The starting design was a 92-residue minibinder directed at a stress-response A/B barrel domain-containing protein from Bacteroidota.

Target sequence: MKKVIIGFIKLKKDVNREQFEAFENRVSQYNVTLSSHERFKVLRTLEVMGNDHEAPLYDYIEIIDIHSLQAMYHHINHDDNLKQFIQEFTAFVEYSQFLTTESIVDVQEQVPISY

Starting binder sequence: SEEMMELLRGAFGGDEEKLRELVEEIAEAEGYEATEEELERLVAAVKDLIEEFKEENEDSEESLEELLEELLEMLQGYIFFYVAVYGAQRRR

Backbone model:
Amino acid sequence: MKKVIIGFIKLKKDVNREQFEAFENRVSQYNVTLSSHERFKVLRTLEVMGNDHEAPLYDYIEIIDIHSLQAMYHHINHDDNLKQFIQEFTAFVEYSQFLTTESIVDVQEQVPISY
Amino acid sequence: SEEMMELLRGAFGGDEEKLRELVEEIAEAEGYEATEEELERLVAAVKDLIEEFKEENEDSEESLEELLEELLEMLQGYIFFYVAVYGAQRRR
């Protein structure tokens, strides 16, 4: 069934953010060519809402819409490019956590009727 | 391998000891040097993944052997991801 993977990412202190963002762009473009992936979005955290004295816990958030977790893990097992991307990812990242989630509410505004 | 498939059959049928041995074998192949606590967390995660696989495939017309081969490939991919990401974050 359709799942959403949410990754919380803290970069290592000495890594270049532009290089990480370029890496994420390359990885996301590759991943959306796979049948397991629908969408790959990478968000940069800006601030803690309502509290500019507190630093965000993470530097980036990945939101990955997955058609099938089974297919995704199968691709990882068989695709050396995916394995290499995962290993390159760990070179940028001090720590991360990836959650598998499912949508329980998904409300979208109505599209106006046009003529 | 035949030994891996026998462990997988046991794990699929609910054998906790074979589940642990299966996870240890795959994780060791990926170079994971886990503490006992880390391994227990991975075993629990793999157990949950197997149960989800069973639910998603309960209407499948595939033979048990075909399902086990698909499950093995999925577990190998999952454990690779887990070891690469979690192993890099280890603390001593």

All structures and binding outcomes described here were computed, and none was measured.

The binder met the target through helices 3 and 4. On helix 3, Leu49 lay against target Tyr73, Glu52 formed a salt bridge with target Lys3, and Phe53 and Asn57 engaged target Gln70. On helix 4, Met74 and Tyr78 also met target Tyr73, while Glu73 and Gln76 supplied hydrogen bonds to target His74, Asn77 and His78. Further along, Phe80 covered target Lys83, Ile86 and Gln87, and Phe81 and Gln89 reached a target strand at Tyr95, Ser96 and Phe98.

## Design 1

Met74 to Ala yielded a binder predicted to be about equivalent to the start, which remained the running best. Methionine had rested against target Gln70 and Tyr73, whereas alanine only grazed them, suggesting that this packing contributed little here.

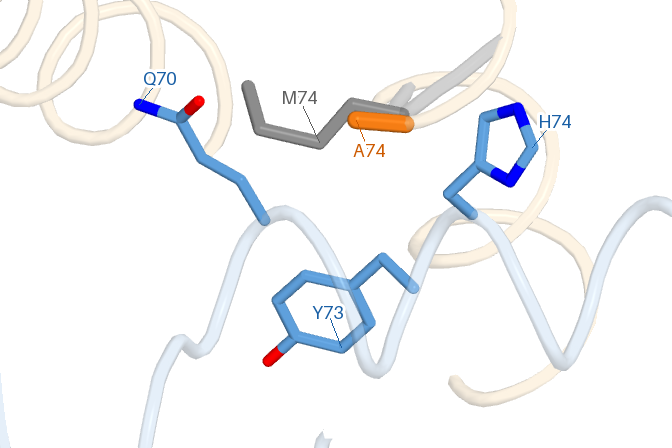
Met74 to Ala, with the old side chain in gray, the new one in orange, and target Gln70, Tyr73 and His74 in blue. Dashes in these pictures mark polar contacts in a single prediction; the text goes by what most predictions agree on, which may be fewer bonds.

## Design 2

Phe53 to Ile with Phe81 to Met was a predicted loss for binding. Ile53 still met target Gln70, while residue 81 shifted from target Phe98 to Tyr73 and Ile86. Either missing aromatic ring could have been responsible, and neither substitution was kept.

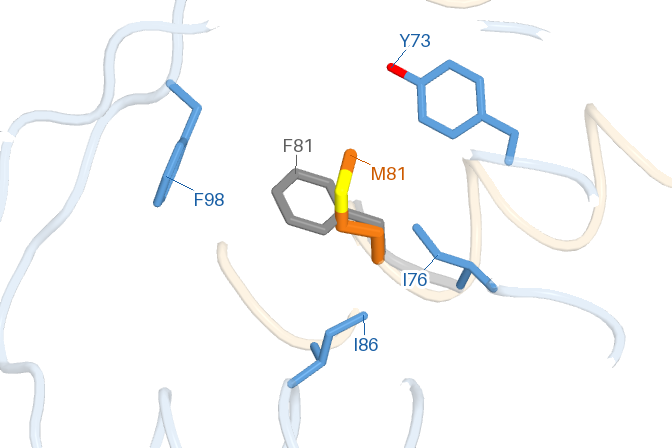
Phe81 to Met among target Tyr73, Ile76, Ile86 and Phe98.

## Design 3

Gly77 to Ser with Ala88 to Pro was predicted to be strongly detrimental. Serine added backbone hydrogen bonds to target Tyr73 and Asn77, which glycine had only brushed, but binder Leu49 and Asn57 lost contacts. Pro88 lost alanine's light touch on target Thr90. Crowding by serine or helix distortion by proline could explain the decline.

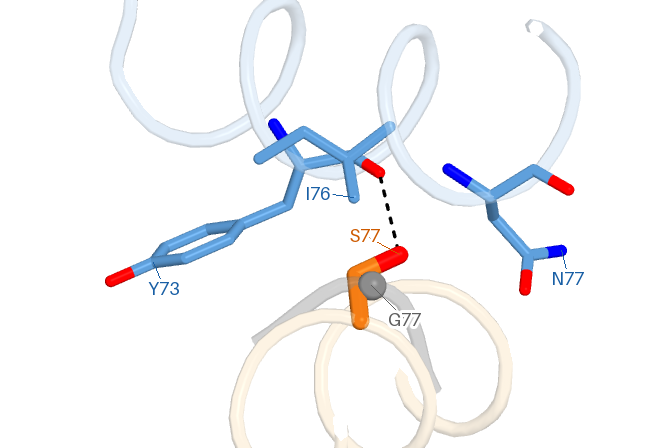
Gly77 to Ser beside target Tyr73, Ile76 and Asn77.

## Design 4

When Phe53 to Glu and Glu73 to Phe were introduced, modelled binding was weakened. Glu53 scarcely reached target Gln70, which also lost its hydrogen bond from binder Asn57. Phe73 lay against target His74 and His78 but could not reproduce glutamate's hydrogen bonds to them. Either site may have borne the cost.

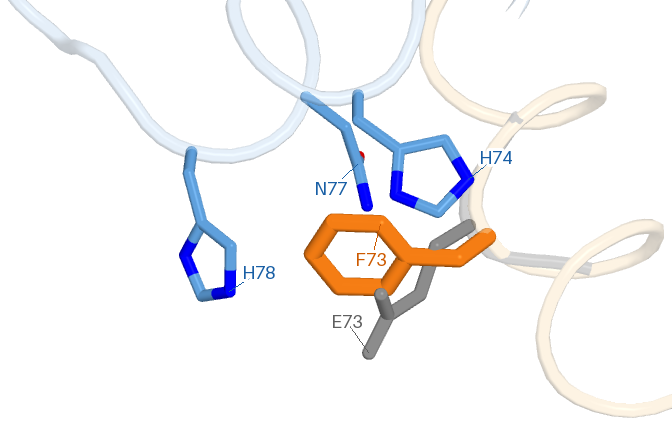
Glu73 to Phe beside target His74, Asn77 and His78.

## Design 5

With Lys47 to Met and Tyr78 to Phe, the complex was expected to be more stable, and both were carried into the running best. Residue 47 had no persistent target contact in either form, and residue 78 met target Tyr73 with or without its hydroxyl. The contacts did not explain the gain.

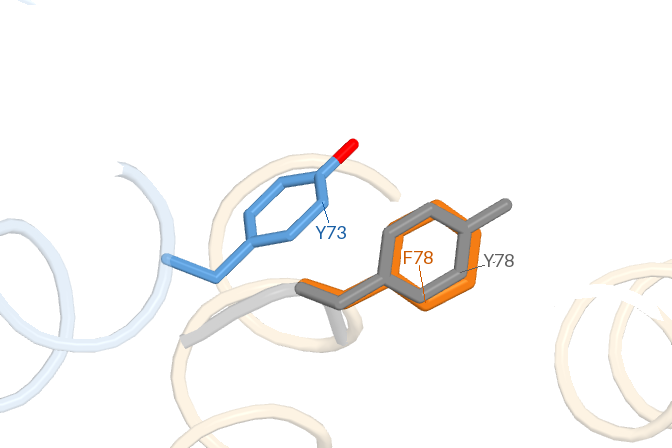
Tyr78 to Phe beside target Tyr73.

## Design 6

Glu56 to Arg with Phe80 to Asp seemed to hurt predicted binding badly. Arg56 gave up glutamate's faint target contacts. Asp80 formed a salt bridge with target Lys83 but lost the ring's packing across target Lys83, Ile86 and Gln87, and a charge pair may have been poor compensation for that buried surface.

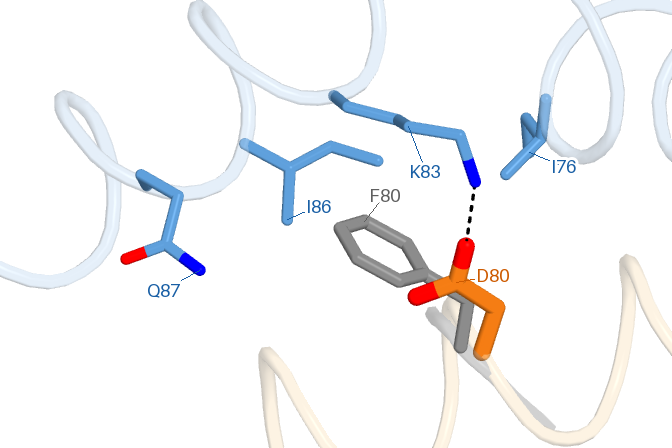
Phe80 to Asp among target Ile76, Lys83, Ile86 and Gln87.

## Design 7

Glu56 to Arg with Tyr86 to Arg yielded a binder predicted to be far looser. This time Arg56 hydrogen-bonded to target Gln70, but binder Phe53 and Asn57 disengaged from that residue, and the Glu52 salt bridge broke. Arg86 lost tyrosine's hydrogen bond to the backbone of target Phe98. Both ends of the interface were disturbed, so neither substitution could be singled out.

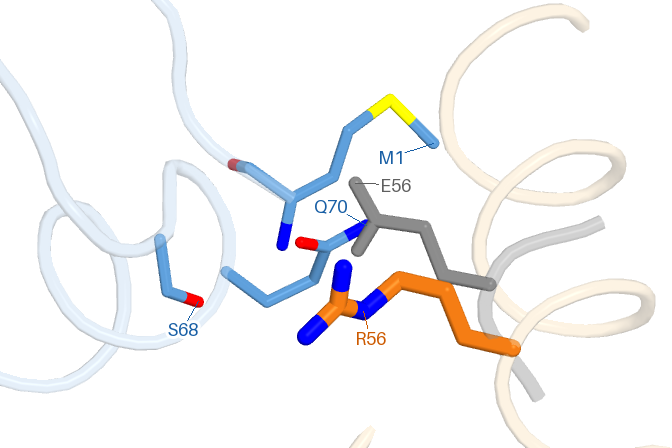
Glu56 to Arg near target Met1, Ser68 and Gln70.

## Design 8

Val85 to Leu was a computed loss for binding. The longer side chain on helix 4 retained target Phe98 and reached target Phe89, but binder Gln76 lost its hydrogen bond to target Asn77. The extra bulk may have shifted the helix.

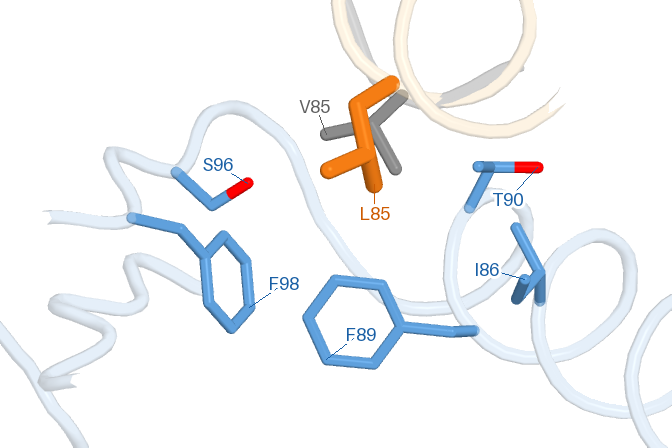
Val85 to Leu among target Ile86, Phe89, Thr90, Ser96 and Phe98.

## Design 9

Phe80 to Ala was predicted to be highly detrimental relative to the running best. Alanine left target Lys83, Ile86 and Gln87 without the ring's cover, and binder Val85 came away from target Phe98. This isolated substitution pointed to residue 80 as an anchor.

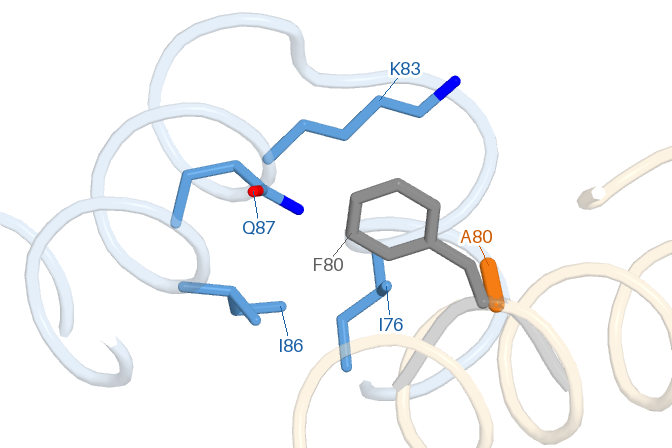
Phe80 to Ala near target Ile76, Lys83, Ile86 and Gln87.

## Design 10

When Glu56 to Val and Tyr86 to Gln were introduced, predicted binding was weakened. Val56 settled against target Gln70, but Gln86 lost the backbone hydrogen bond to target Phe98. As in design 7, a closer approach to target Gln70 apparently did not offset losses elsewhere.

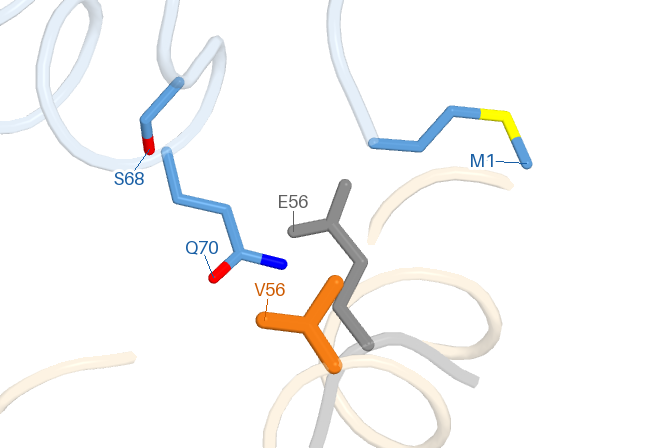
Glu56 to Val near target Met1, Ser68 and Gln70.

## Design 11

With Met74 to Gln and Ala84 to Lys, the complex was expected to be about as stable as before, and neither was kept. Gln74 retained target Gln70 but not Tyr73, while Lys84, like alanine, only skimmed the target. Polar contacts lost on helix 3 may have been balanced by new ones from binder Glu70 and Glu73.

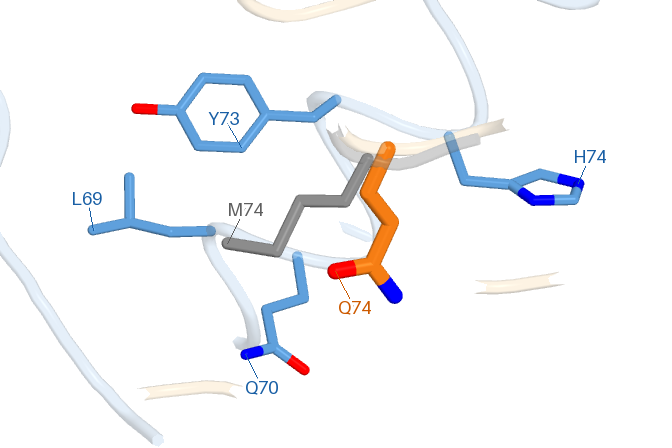
Met74 to Gln among target Leu69, Gln70, Tyr73 and His74.

## Design 12

Gly77 to Met with Phe81 to Ala seemed to hurt modelled binding severely. No reliable bound arrangement emerged, so the new contacts could not be read. Added bulk facing the target helix and removal of the ring beside target Phe98 were both plausible causes.

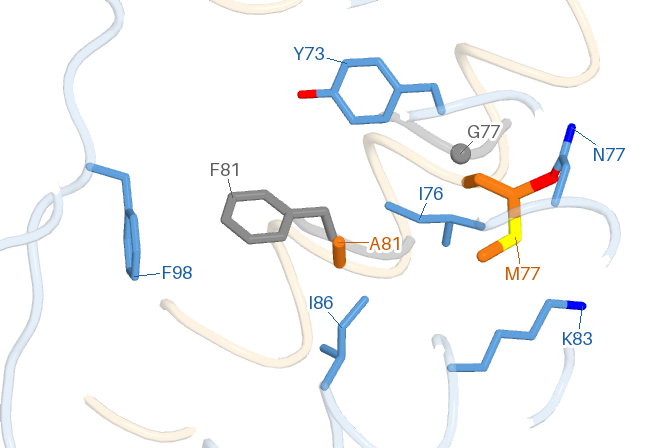
Gly77 to Met and Phe81 to Ala, with target Tyr73, Ile76, Asn77, Lys83, Ile86 and Phe98.

## Design 13

Gly77 to Trp yielded a binder predicted to be looser. The indole lay against target Met72, Tyr73 and Ile76, but binder Leu49, Glu52 and Phe53 lost their partners. Making room for it probably pushed helix 3 out of position.

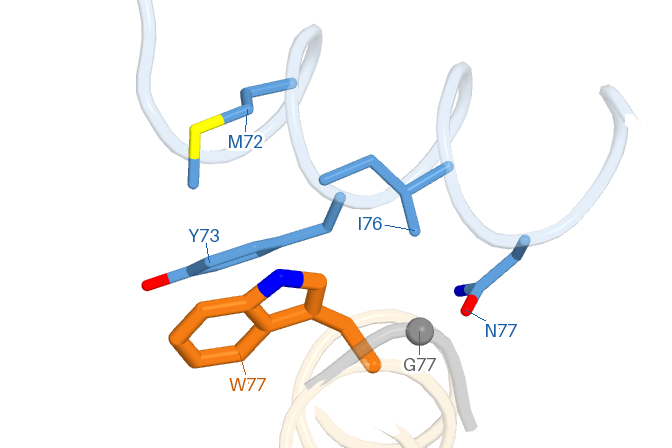
Gly77 to Trp among target Met72, Tyr73, Ile76 and Asn77.

## Design 14

Val43 to Thr with Phe80 to Trp was a predicted gain for binding, and both joined the running best. Residue 43 stayed off the interface. Trp80 kept phenylalanine's partners and added target Ile76, while binder Met74, Phe81 and Tyr86 gained packing and Gln89 lost some. The broader ring was the likelier cause, although it was not tested alone.

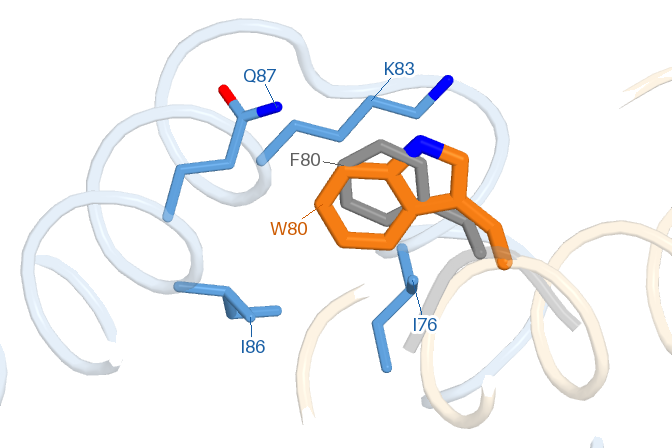
Phe80 to Trp among target Ile76, Lys83, Ile86 and Gln87.

## Design 15

Phe53 to Ile, now on its own, was predicted to be strongly detrimental. Isoleucine still touched target Gln70, but binder Glu56 and Asn57 lost hydrogen bonds, and binder Met74 left target Leu69. The flat ring may have positioned these neighbours in a way that a branched side chain could not.

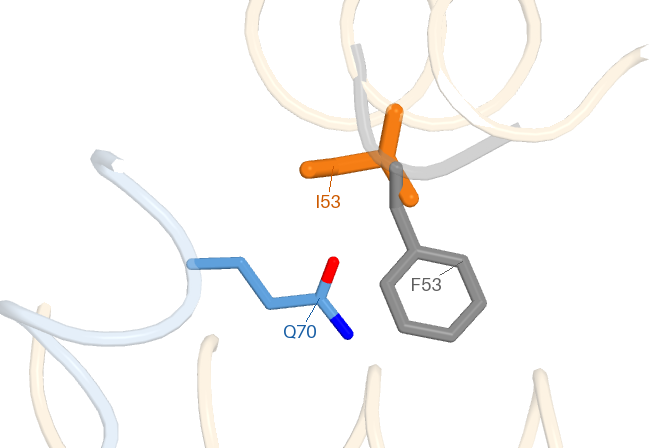
Phe53 to Ile beside target Gln70.

## Design 16

When Asp48 to Phe was introduced, computed binding was improved, and the substitution was carried forward. Aspartate had made no lasting target contact from helix 3, whereas phenylalanine reached target Leu69 and Thr100, probably burying more nonpolar surface. Nearby, binder Glu52 met target Leu69, and binder Glu56 moved its hydrogen bond from target Met1 to Ser68.

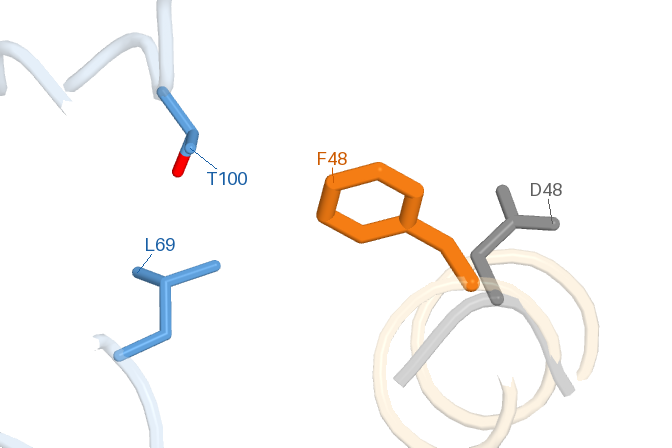
Asp48 to Phe beside target Leu69 and Thr100.

## Design 17

With Glu52 to Met and Val85 to Leu, the complex was expected to be less stable. Uncharged Met52 kept target Leu69 but lost the salt bridge to target Lys3. Leu85 again met target Phe89 and Phe98, and binder Phe48 left target Thr100. Because leucine had already been unfavorable alone, the value of the salt bridge remained unclear.

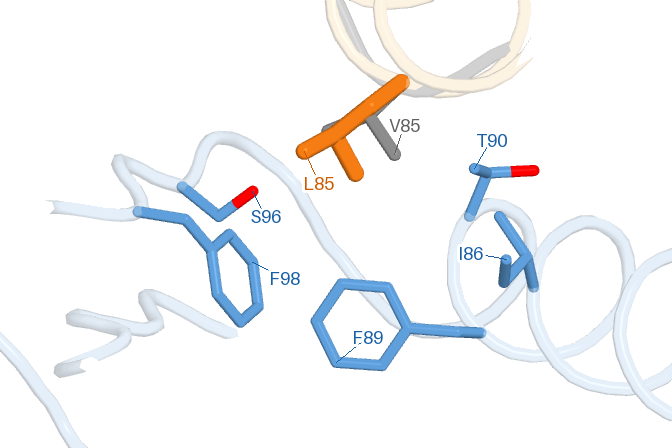
Val85 to Leu near target Ile86, Phe89, Thr90, Ser96 and Phe98.

## Design 18

Met74 to Gln with Phe81 to Tyr seemed to hurt predicted binding greatly. Gln74 exchanged target Leu69 and Tyr73 for His74, and Tyr81 exchanged target Phe98 for Ile86. Glutamine's tolerance in design 11 cast suspicion on the new hydroxyl in nonpolar surroundings, although methionine had since gained contact with target Leu69 and may have mattered more.

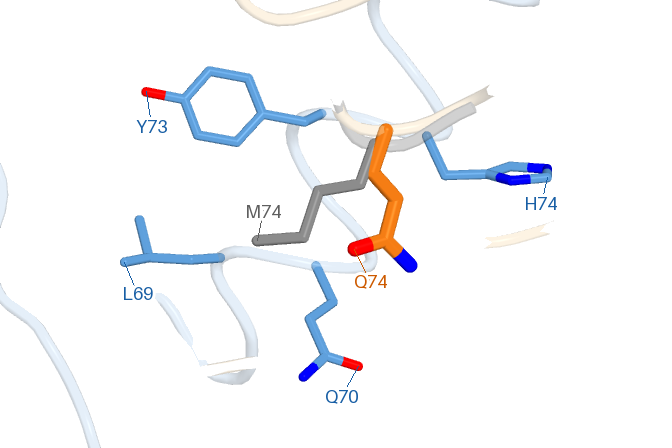
Met74 to Gln near target Leu69, Gln70, Tyr73 and His74.

## Design 19

Gly77 to Tyr yielded a binder predicted to be far looser. The ring pressed against target Tyr73, Ile76, Asn77 and Lys83, but binder Glu73 lost contacts with target His74 and His78, and binder Met74 left target Leu69. As with tryptophan, new packing apparently came at the expense of the existing fit.

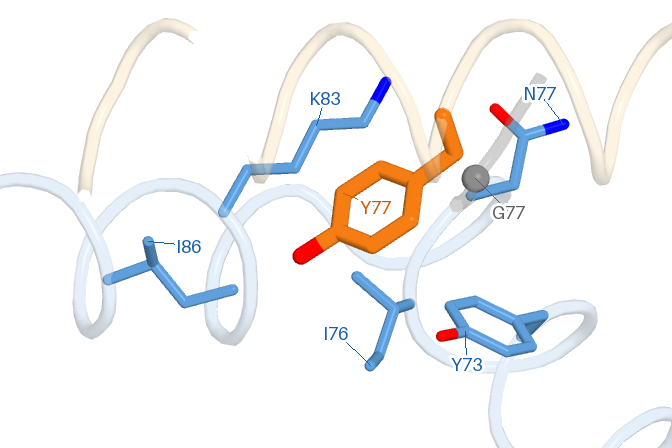
Gly77 to Tyr among target Tyr73, Ile76, Asn77, Lys83 and Ile86.

## Final design and target preferences

Design 16 was the best overall, carrying Val43 to Thr, Lys47 to Met, Asp48 to Phe, Tyr78 to Phe and Phe80 to Trp. It was predicted to bind far better than the start, with a confidently modelled interface.

Final binder sequence: SEEMMELLRGAFGGDEEKLRELVEEIAEAEGYEATEEELERLTAAVMFLIEEFKEENEDSEESLEELLEELLEMLQGFIWFYVAVYGAQRRR

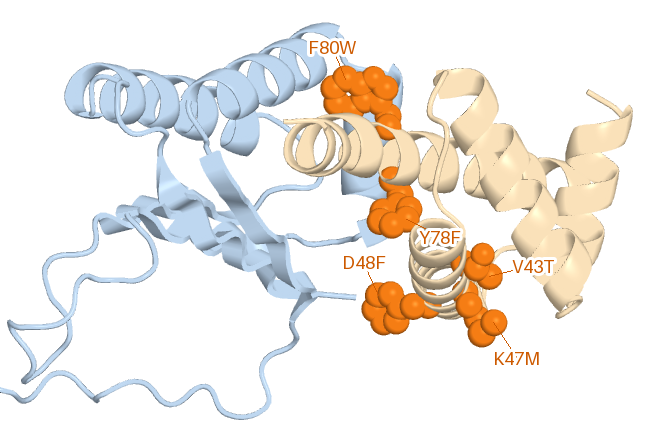
The final complex, with the target in pale blue, the binder in pale orange and the substituted side chains as orange spheres.

The predictions favored aromatic side chains at the main packing sites: a large ring at binder position 80 over target Ile76, Lys83, Ile86 and Gln87, phenylalanine at 53 against target Gln70, and phenylalanine at 48 against target Leu69 and Thr100. Phe78 against target Tyr73, and Phe81 and Tyr86 by target Phe98, were supported only by paired substitutions. The same held for the polar contacts of binder Glu52, Glu56 and Glu73 with target Lys3, Ser68 and the histidines at 74 and 78, respectively. Binder position 74 was more tolerant, at least in earlier designs.

The predictions also favored keeping glycine at binder position 77 and valine rather than leucine at 85. They argued against removing the rings at 53 and 80, and against adding bulk where new contacts displaced established ones.